The target is the biofilm development protein YmgB/AriR, a small bacterial protein, and the binder is a 94-residue minibinder.

Target sequence: MQQNTIELDFQTYLQSTGDQYAQEKEVIGIIVKSLIAERGRVTNKAIIMSLIAELESATDIEQLDVLRNCLEIVVGHTPNEDD

Starting binder: MKKEKPSKRELLRNFLIAVADFLRWMKIVGKPPKEVADQLFDVAQIVAKHNPDNPELKKLDKELAEAFKKGDPDGIKKLLREIVEIFLEIFGFD

The two are predicted to dock like this:
């Protein structure tokens, strides 16, 4: 069956941006699919740790900027994380 | 004028962005600017002060300082990843 309906805290924000952040959405989507395939589930922590790993390996400056934006989206637009 | 302490999200965001900036500078120049390194240490110290009973965080902060002192970029990257994981657990990310 599926686990693609996992509610991620930043999803509402990304849905509200329409076509904005297309590269960032693609990167996050690839990471989510990989995590589901490897672990059968996905968490915000796992996404963030995967983004850090991608930042460590990336050599292209544009890719580094995309990965940085992904981090801001996942962490910065997660509701109910304030205090 | 009214300044509150940074929220948990703001502390984590600032740290993660500093990690990203550090990694970017390591790729481009081979070392981070002092401001990036200082930001990493400042946020790590704030989190450690608010979690004084976390011995692994204390250990990792000390090891991070030594890795920066030695100029060990691979060691710094490894320690940053470990610290990020602890920060995410402390701040309730799962």
């Amino acid at each position: 069956m599926q686990q693609n309906t996992i509610e991620l805290d930043f999803q509402t924000y990304l849905q509200s941006t329409g076509d904005q952040y297309a590269q960032e959405k693609e990167v996050i989507g690839i990471i989510v699919k990989s995590l589901i395939a490897e672990r059968g589930r996905v968490t915000n922590k796992a996404i963030i740790m995967s983004l850090i790993a991608e930042l460590e390996s990336a050599t292209d400056i544009e890719q580094l900027d995309v990965l940085r934006n992904c981090l801001e989206i996942v962490v910065g637009h997660t509701p109910n994380e304030d205090d | 004028m009214k300044k509150e302490k940074p929220s948990k999200r703001e502390l984590l965001r600032n740290f993660l962005i500093a990690v990203a900036d550090f990694l970017r500078w390591m790729k481009i120049v081979g070392k981070p600017p002092k401001e990036v390194a200082d930001q990493l240490f400042d946020v790590a110290q704030i989190v450690a002060k608010h979690n004084p009973d976390n011995p692994e965080l204390k250990k990792l902060d000390k090891e991070l300082a030594e890795a920066f002192k030695k100029g060990d970029p691979d060691g710094i990257k490894k320690l940053l990843r470990e610290i990020v994981e602890i920060f995410l657990e402390i701040f309730g990310f799962d």

The site is a largely helical surface where the target's hydrophobic Ile48, Met49, Ile52, Leu55, Leu64 and Val75 lie among the charged Lys45, Glu56, Asp65, Arg68 and Glu72. The binder covers it with helix 1, helix 4 and a C-terminal loop. All structures and outcomes here come from computation, not from experiment.

## Trial 1: R9K

On this prediction, R9K would leave binding about the same. The binder's Arg9, early in helix 1, rests against the target's Val75, Gly76 and Glu81 and hydrogen-bonds to the backbone of Thr78. Lysine loses Glu81 and bonds to the Gly76 backbone instead, so either long, positive side chain seems able to serve. The swap is not kept.

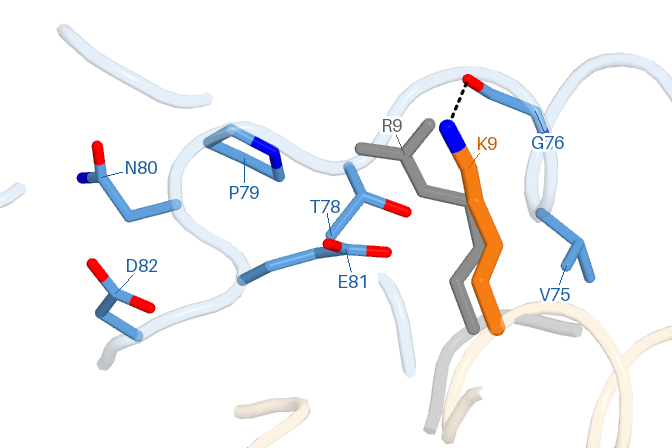
R9K near the target's Val75, Gly76 and Thr78, with the old side chain gray, the new one orange and target residues blue. Each close-up shows one of several predicted models, with close polar atoms joined by dashes; the text counts only contacts that most of the models share.

## Trial 2: K8N/R9K

Predicted binding by the K8N/R9K variant resembles that of the starting design, which stays in place. Asparagine gives up the contact between the binder's Lys8 and the target's Asp83, while Lys9 bonds to the target backbone at Gly76 and Thr78. The Asp83 contact appears dispensable.

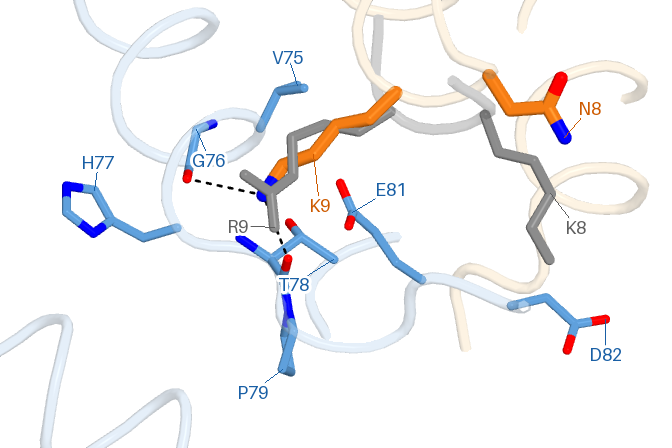
K8N/R9K, with the target's Val75, Gly76 and Thr78.

## Trial 3: D94L

The D94L variant, modelled with the target, is seemingly no different as a binder and is set aside. The binder's last residue hydrogen-bonds to the target's Thr43 through its own backbone, which leucine can do as well as aspartate.

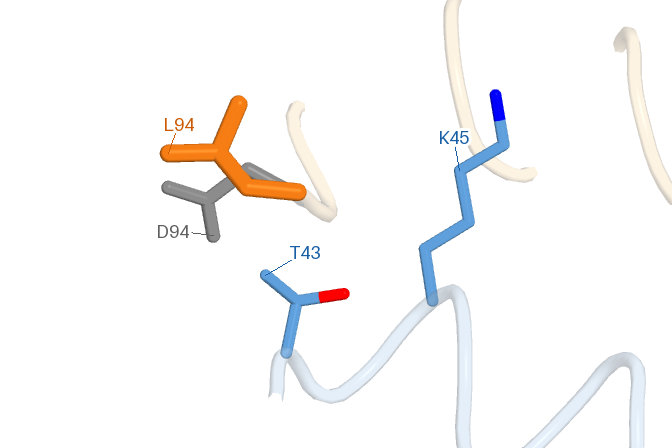
D94L beside the target's Thr43 and Lys45.

## Trial 4: K8L/L16Y/L23R

Against the starting design, K8L/L16Y/L23R is predicted to bind far more weakly and is dropped. Originally, the binder's Lys8 meets the target's Asp83, Leu16 meets Ile48 and Leu71, and Leu23 meets Leu55 and Glu56. The variant finds no reliable placement, so its contacts cannot be read. A bulky, polar-tipped tyrosine may suit the hydrophobic patch poorly, but any of the three swaps could be responsible.

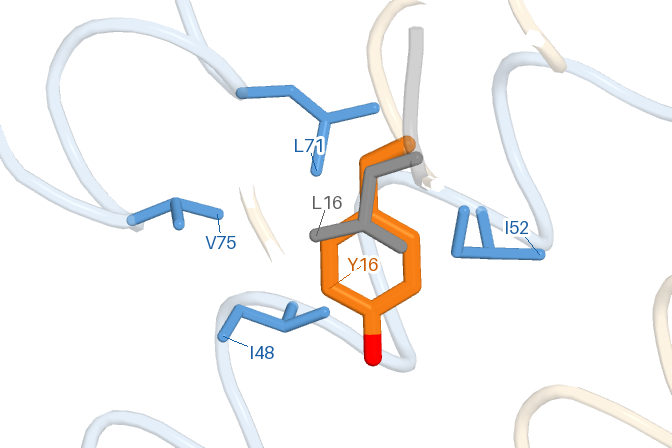
L16Y among the target's Ile48, Ile52, Leu71 and Val75.

## Trial 5: K27V

The K27V variant is expected to associate about as readily as the starting design and is not retained. Late in helix 1, the binder's Lys27 hydrogen-bonds to the target backbone at Glu56 and Ala58 and lies against the target's Leu64. Valine cannot make those bonds but sits against the target's Thr59 and Leu64, apparently an even trade of polar for nonpolar contact.

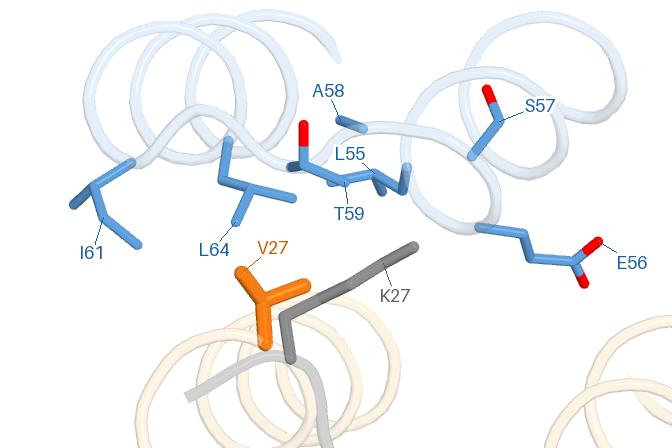
K27V near the target's Glu56, Ala58, Thr59 and Leu64.

## Trial 6: G92Q/D94N

The prediction is that G92Q/D94N strengthens binding, and it becomes the best design so far. In the binder's terminal loop, Gln92 grazes the target's Asp82, where glycine had no lasting contact. Asn94 loses the backbone bond to the target's Thr43 and only brushes Thr43, Asn44 and Lys45. Elsewhere, the binder's Lys27 gains packing against the target's Ala58. These small changes do not clearly explain the gain, and neither swap can be credited alone.

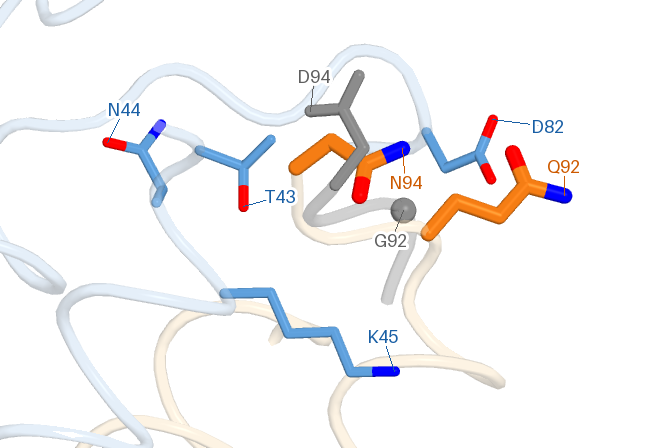
G92Q/D94N, with the target's Thr43, Asn44, Lys45 and Asp82.

## Trial 7: L16F/I28L/F91L

Computed binding by L16F/I28L/F91L falls far behind that of the best design so far, and the swaps are discarded. The binder's Leu16 contacts the target's Ile48 and Val75, and phenylalanine reaches Ile52 and Leu71 as well. Residue 28 stays on the target's Ile61, while residue 91 loses a faint contact with Asn80. Touching more of the target is no guarantee of a better fit. As in trial 4, a ring at 16 may crowd the interface, though again it is not tested alone.

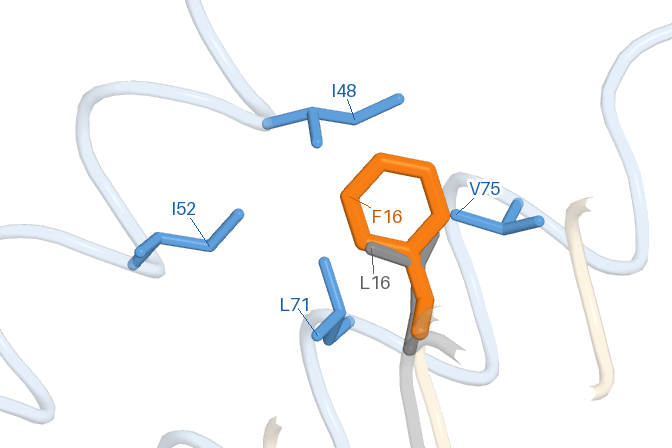
L16F with the target's Ile48, Ile52, Leu71 and Val75.

## Trial 8: K27V/I28A/E89D

In the model, K27V/I28A/E89D is a stronger binder, and all three swaps are carried forward. The binder's Val27 trades lysine's bonds to the target backbone for packing against the target's Thr59, Ile61 and Leu64. Ala28 largely withdraws from Ile61, which the binder's Arg24 now reaches. On helix 4, Asp89 preserves the salt bridge to the target's Lys45, while the binder's Phe93 leaves Ile48.

K27V alone made little difference in trial 5. A smaller residue at 28 may let its neighbours settle around Ile61, but the contributions cannot be separated.

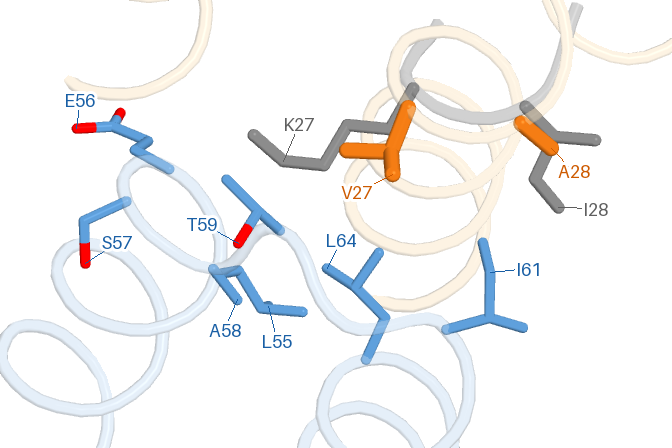
K27V/I28A near the target's Thr59, Ile61 and Leu64.

## Trial 9: K8N

Set against the best design so far, K8N is predicted to bind about equally and is not adopted. Neither lysine nor asparagine at 8 holds a lasting contact in this pose. The binder's Phe93 returns to the target's Ile48, without evident benefit.

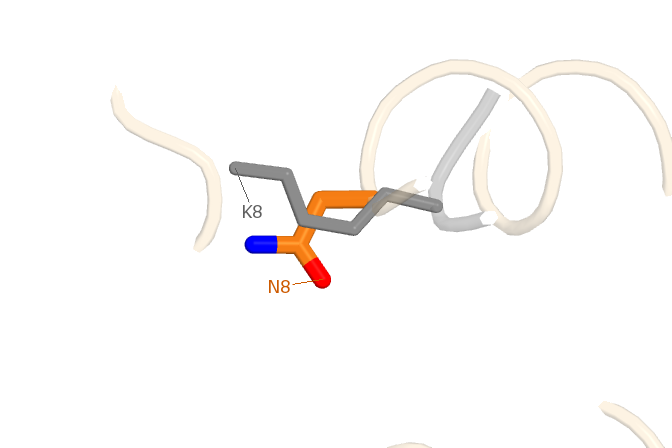
K8N, with no target residue close enough to be drawn.

## Trial 10: L23H/L64A

The L23H/L64A variant is computed to associate as readily as the best design so far, which stands. Histidine at 23 lies against the target's Leu55 and Glu56, as leucine did. The binder's own residue 64, in helix 3, has no stable target contact before or after. The binder's Val84 and Phe93 pick up the target's Ile52 and Ile48, respectively, for no net gain.

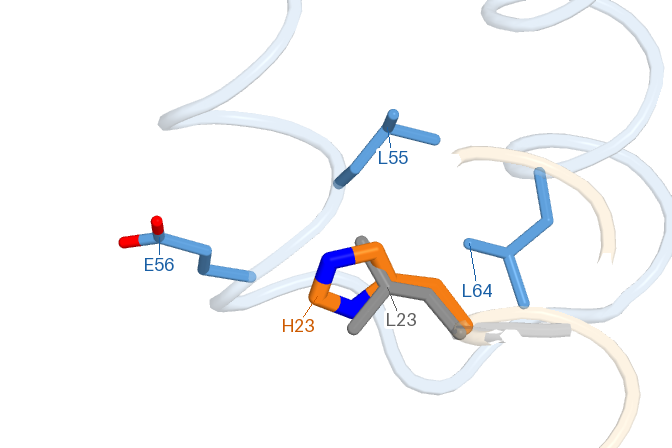
L23H beside the target's Leu55, Glu56 and Leu64.

## Trial 11: F93G

On this prediction, F93G would weaken binding, so it is rejected. The binder's Phe93, here lying against the target's Thr78, gives way to a glycine with no persistent contact. The binder's Arg9 also loses its bond to the target's Val75 backbone, although Arg81 gains packing on Glu56. Removing the side chain probably costs nonpolar contact and loosens the loop.

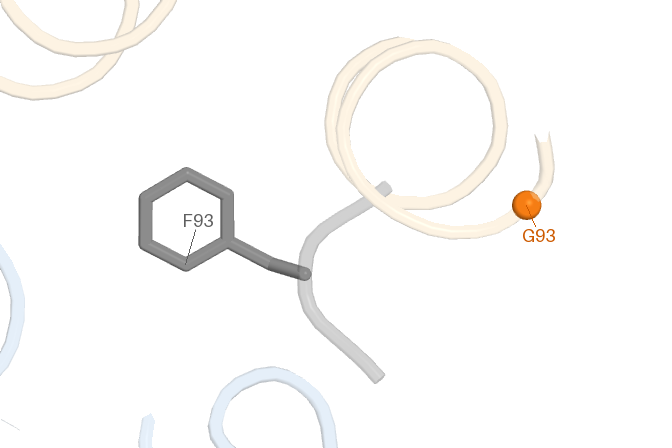
F93G, with the old binder laid onto the new pose and no target residue close enough to be drawn.

## Trial 12: L23H

Predicted binding by L23H surpasses that of the best design so far, and the swap is kept. Histidine retains leucine's partners, the target's Leu55 and Glu56, and a ring with polar nitrogens plausibly suits this boundary between hydrophobic and acidic surface. The binder's Leu16, Arg81 and Val84 also gain packing on the target's Val75, Glu56 and Ile52, respectively. The comparison with trial 10 suggests that L64A masked the benefit, perhaps by disturbing the binder's own fold.

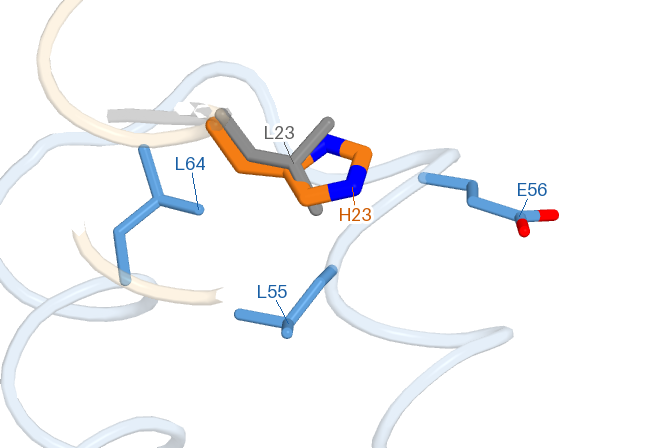
L23H with the target's Leu55, Glu56 and Leu64.

## Trial 13: K77R/E85Y

Modelled in complex, K77R/E85Y seems no different as a binder and is passed over. Both swaps lie in helix 4. Residue 77 only skims the target's Glu56 in either form. Tyr85 keeps glutamate's packing on the target's Lys45 and Met49 but forfeits the salt bridge to Lys45. A new backbone bond between the binder's Asn94 and the target's Asn44 may compensate, or the bridge may matter little.

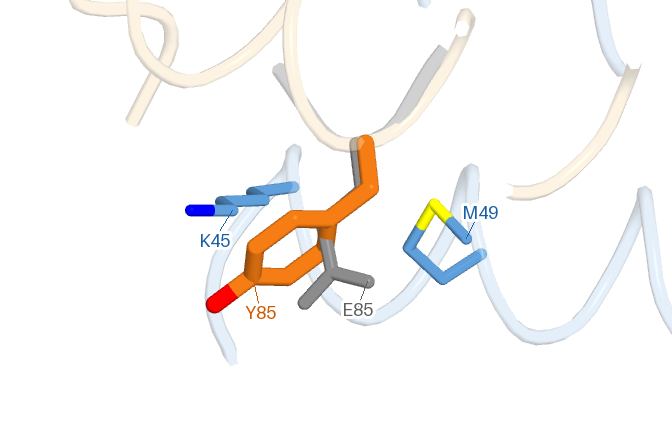
E85Y against the target's Lys45 and Met49.

## Trial 14: R9K

R9K, tried on the best design so far, is expected to bind much the same and is again left out. Arginine bonds to the target's Val75 backbone, whereas lysine bonds at Gly76 and Thr78 and lies along Val75, Gly76 and Asn80. The binder's Leu12 and Leu16 meanwhile lose Val75, which may cancel any gain.

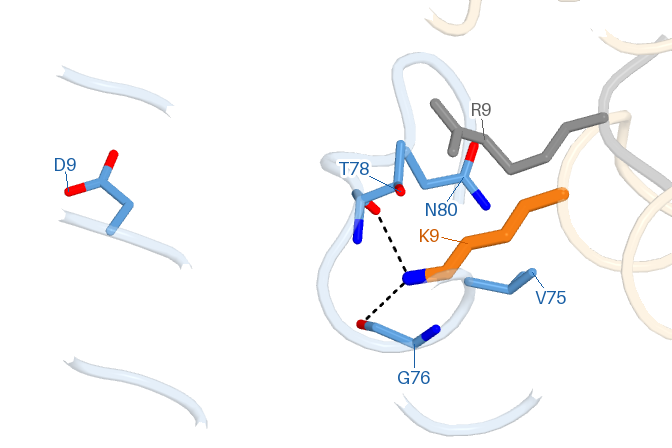
R9K near the target's Val75, Gly76, Thr78 and Asn80.

## Trial 15: V19W/N94T

The V19W/N94T variant is predicted to associate far less readily than the best design so far and is discarded. In mid-helix 1, Val19 only grazes the target's Ile52 and Leu55, while tryptophan presses on both and on Glu56. The binder's Leu16, Ala20 and Arg81 lose the target's Val75, Leu55 and Ile52, respectively. Thr94 keeps asparagine's faint contacts, so the likelier cause, though not isolated, is the large ring wedging the helices away from the target.

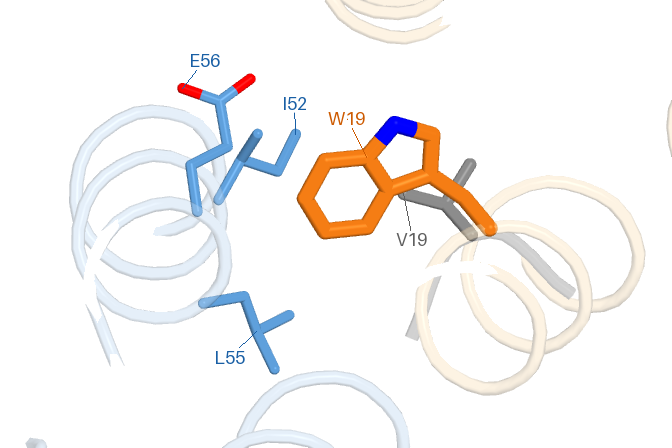
V19W against the target's Ile52, Leu55 and Glu56.

## Trial 16: R13H/R81K

By prediction, R13H/R81K would make binding little different, and it is not retained. In helix 1, His13 replaces arginine's salt bridge to the target's Glu72 with a hydrogen bond and packs against Glu72 and Val75. In helix 4, Lys81 maintains the bridge to the target's Glu56 and the contacts with Met49 and Ile52, though the binder's Val84 loses Ile52. Both acidic target residues still have a partner, which may explain the tolerance.

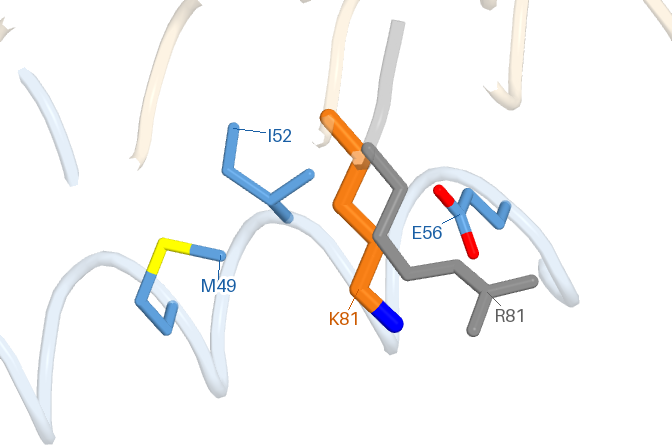
R81K with the target's Met49, Ile52 and Glu56.

## Trial 17: D89Y

Computed binding by D89Y is close to that of the best design so far, so Asp89 stays. Tyrosine makes no lasting target contact, and the salt bridges from both binder positions 85 and 89 to the target's Lys45 disappear. These bridges evidently contribute little, perhaps because water competes for the charges.

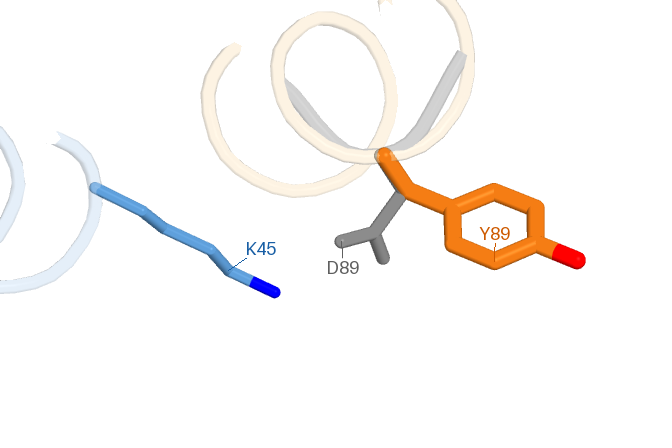
D89Y near the target's Lys45.

## Trial 18: F93V

The modelled F93V variant appears to be a stronger binder and is carried forward. The binder's Phe93, whose partners have shifted from model to model, here lies on the target's Val75, whereas valine settles against Leu8 and Asn44. Taken with the loss on glycine, this suggests that the loop benefits from a hydrophobic side chain, and that a compact one fits better.

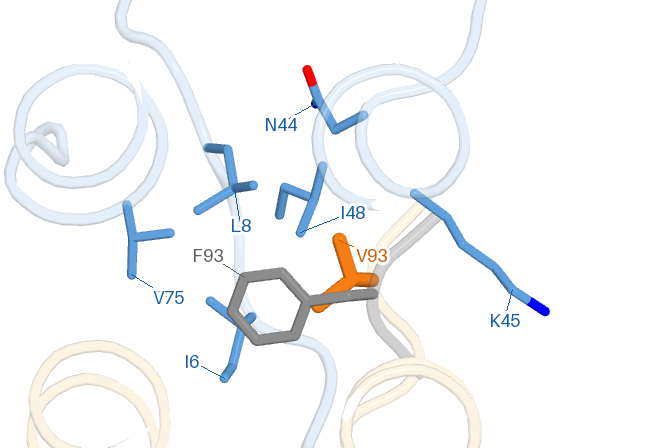
F93V with the target's Ile6, Leu8, Asn44 and Val75.

## The resulting design

The best design overall carries L23H/K27V/I28A/E89D/G92Q/F93V/D94N. It is predicted to bind far better than the starting design, with a confidently modelled interface.

Final binder: MKKEKPSKRELLRNFLIAVADFHRWMVAVGKPPKEVADQLFDVAQIVAKHNPDNPELKKLDKELAEAFKKGDPDGIKKLLREIVEIFLDIFQVN

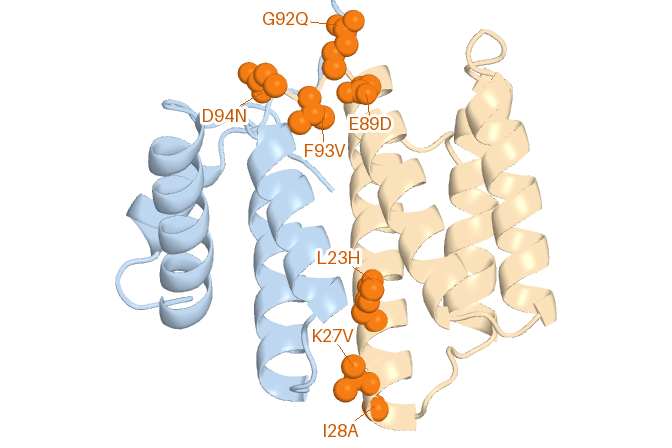
The whole final complex, with the target pale blue, the binder pale orange and side chains that differ from the start as orange spheres.

## What the target asks of a binder

The predictions favor a closely fitted hydrophobic centre. The binder's Leu12, Leu16, Ala20, Val84 and Leu88 together cover the target's Ile48, Met49, Ile52, Leu55 and Val75. Aromatic rings at binder positions 16 and 19 are best avoided: every variant with one fares far worse, although each also carries other swaps.

Around this centre, the binder's Arg13, Asp21, Arg24 and Arg81 pair with the target's Glu72, Arg68, Asp65 and Glu56. Histidine at 13 and lysine at 81 are tolerated together, while the charges at 21 and 24 are untested. Arginine or lysine at 9 can bond to the target backbone. The salt bridges to the target's Lys45 seem optional, as does lysine at binder position 8.

The clearest single preferences are histidine at 23, against the target's Leu55 and Glu56, and valine at 93, against its Leu8 and Asn44. Glycine at 93 is disfavored, and the binder's own Leu64 is probably best left alone. The predictions also favor Val27 with Ala28 and Asp89, and Gln92 with Asn94, but only as the groups in which they were tried.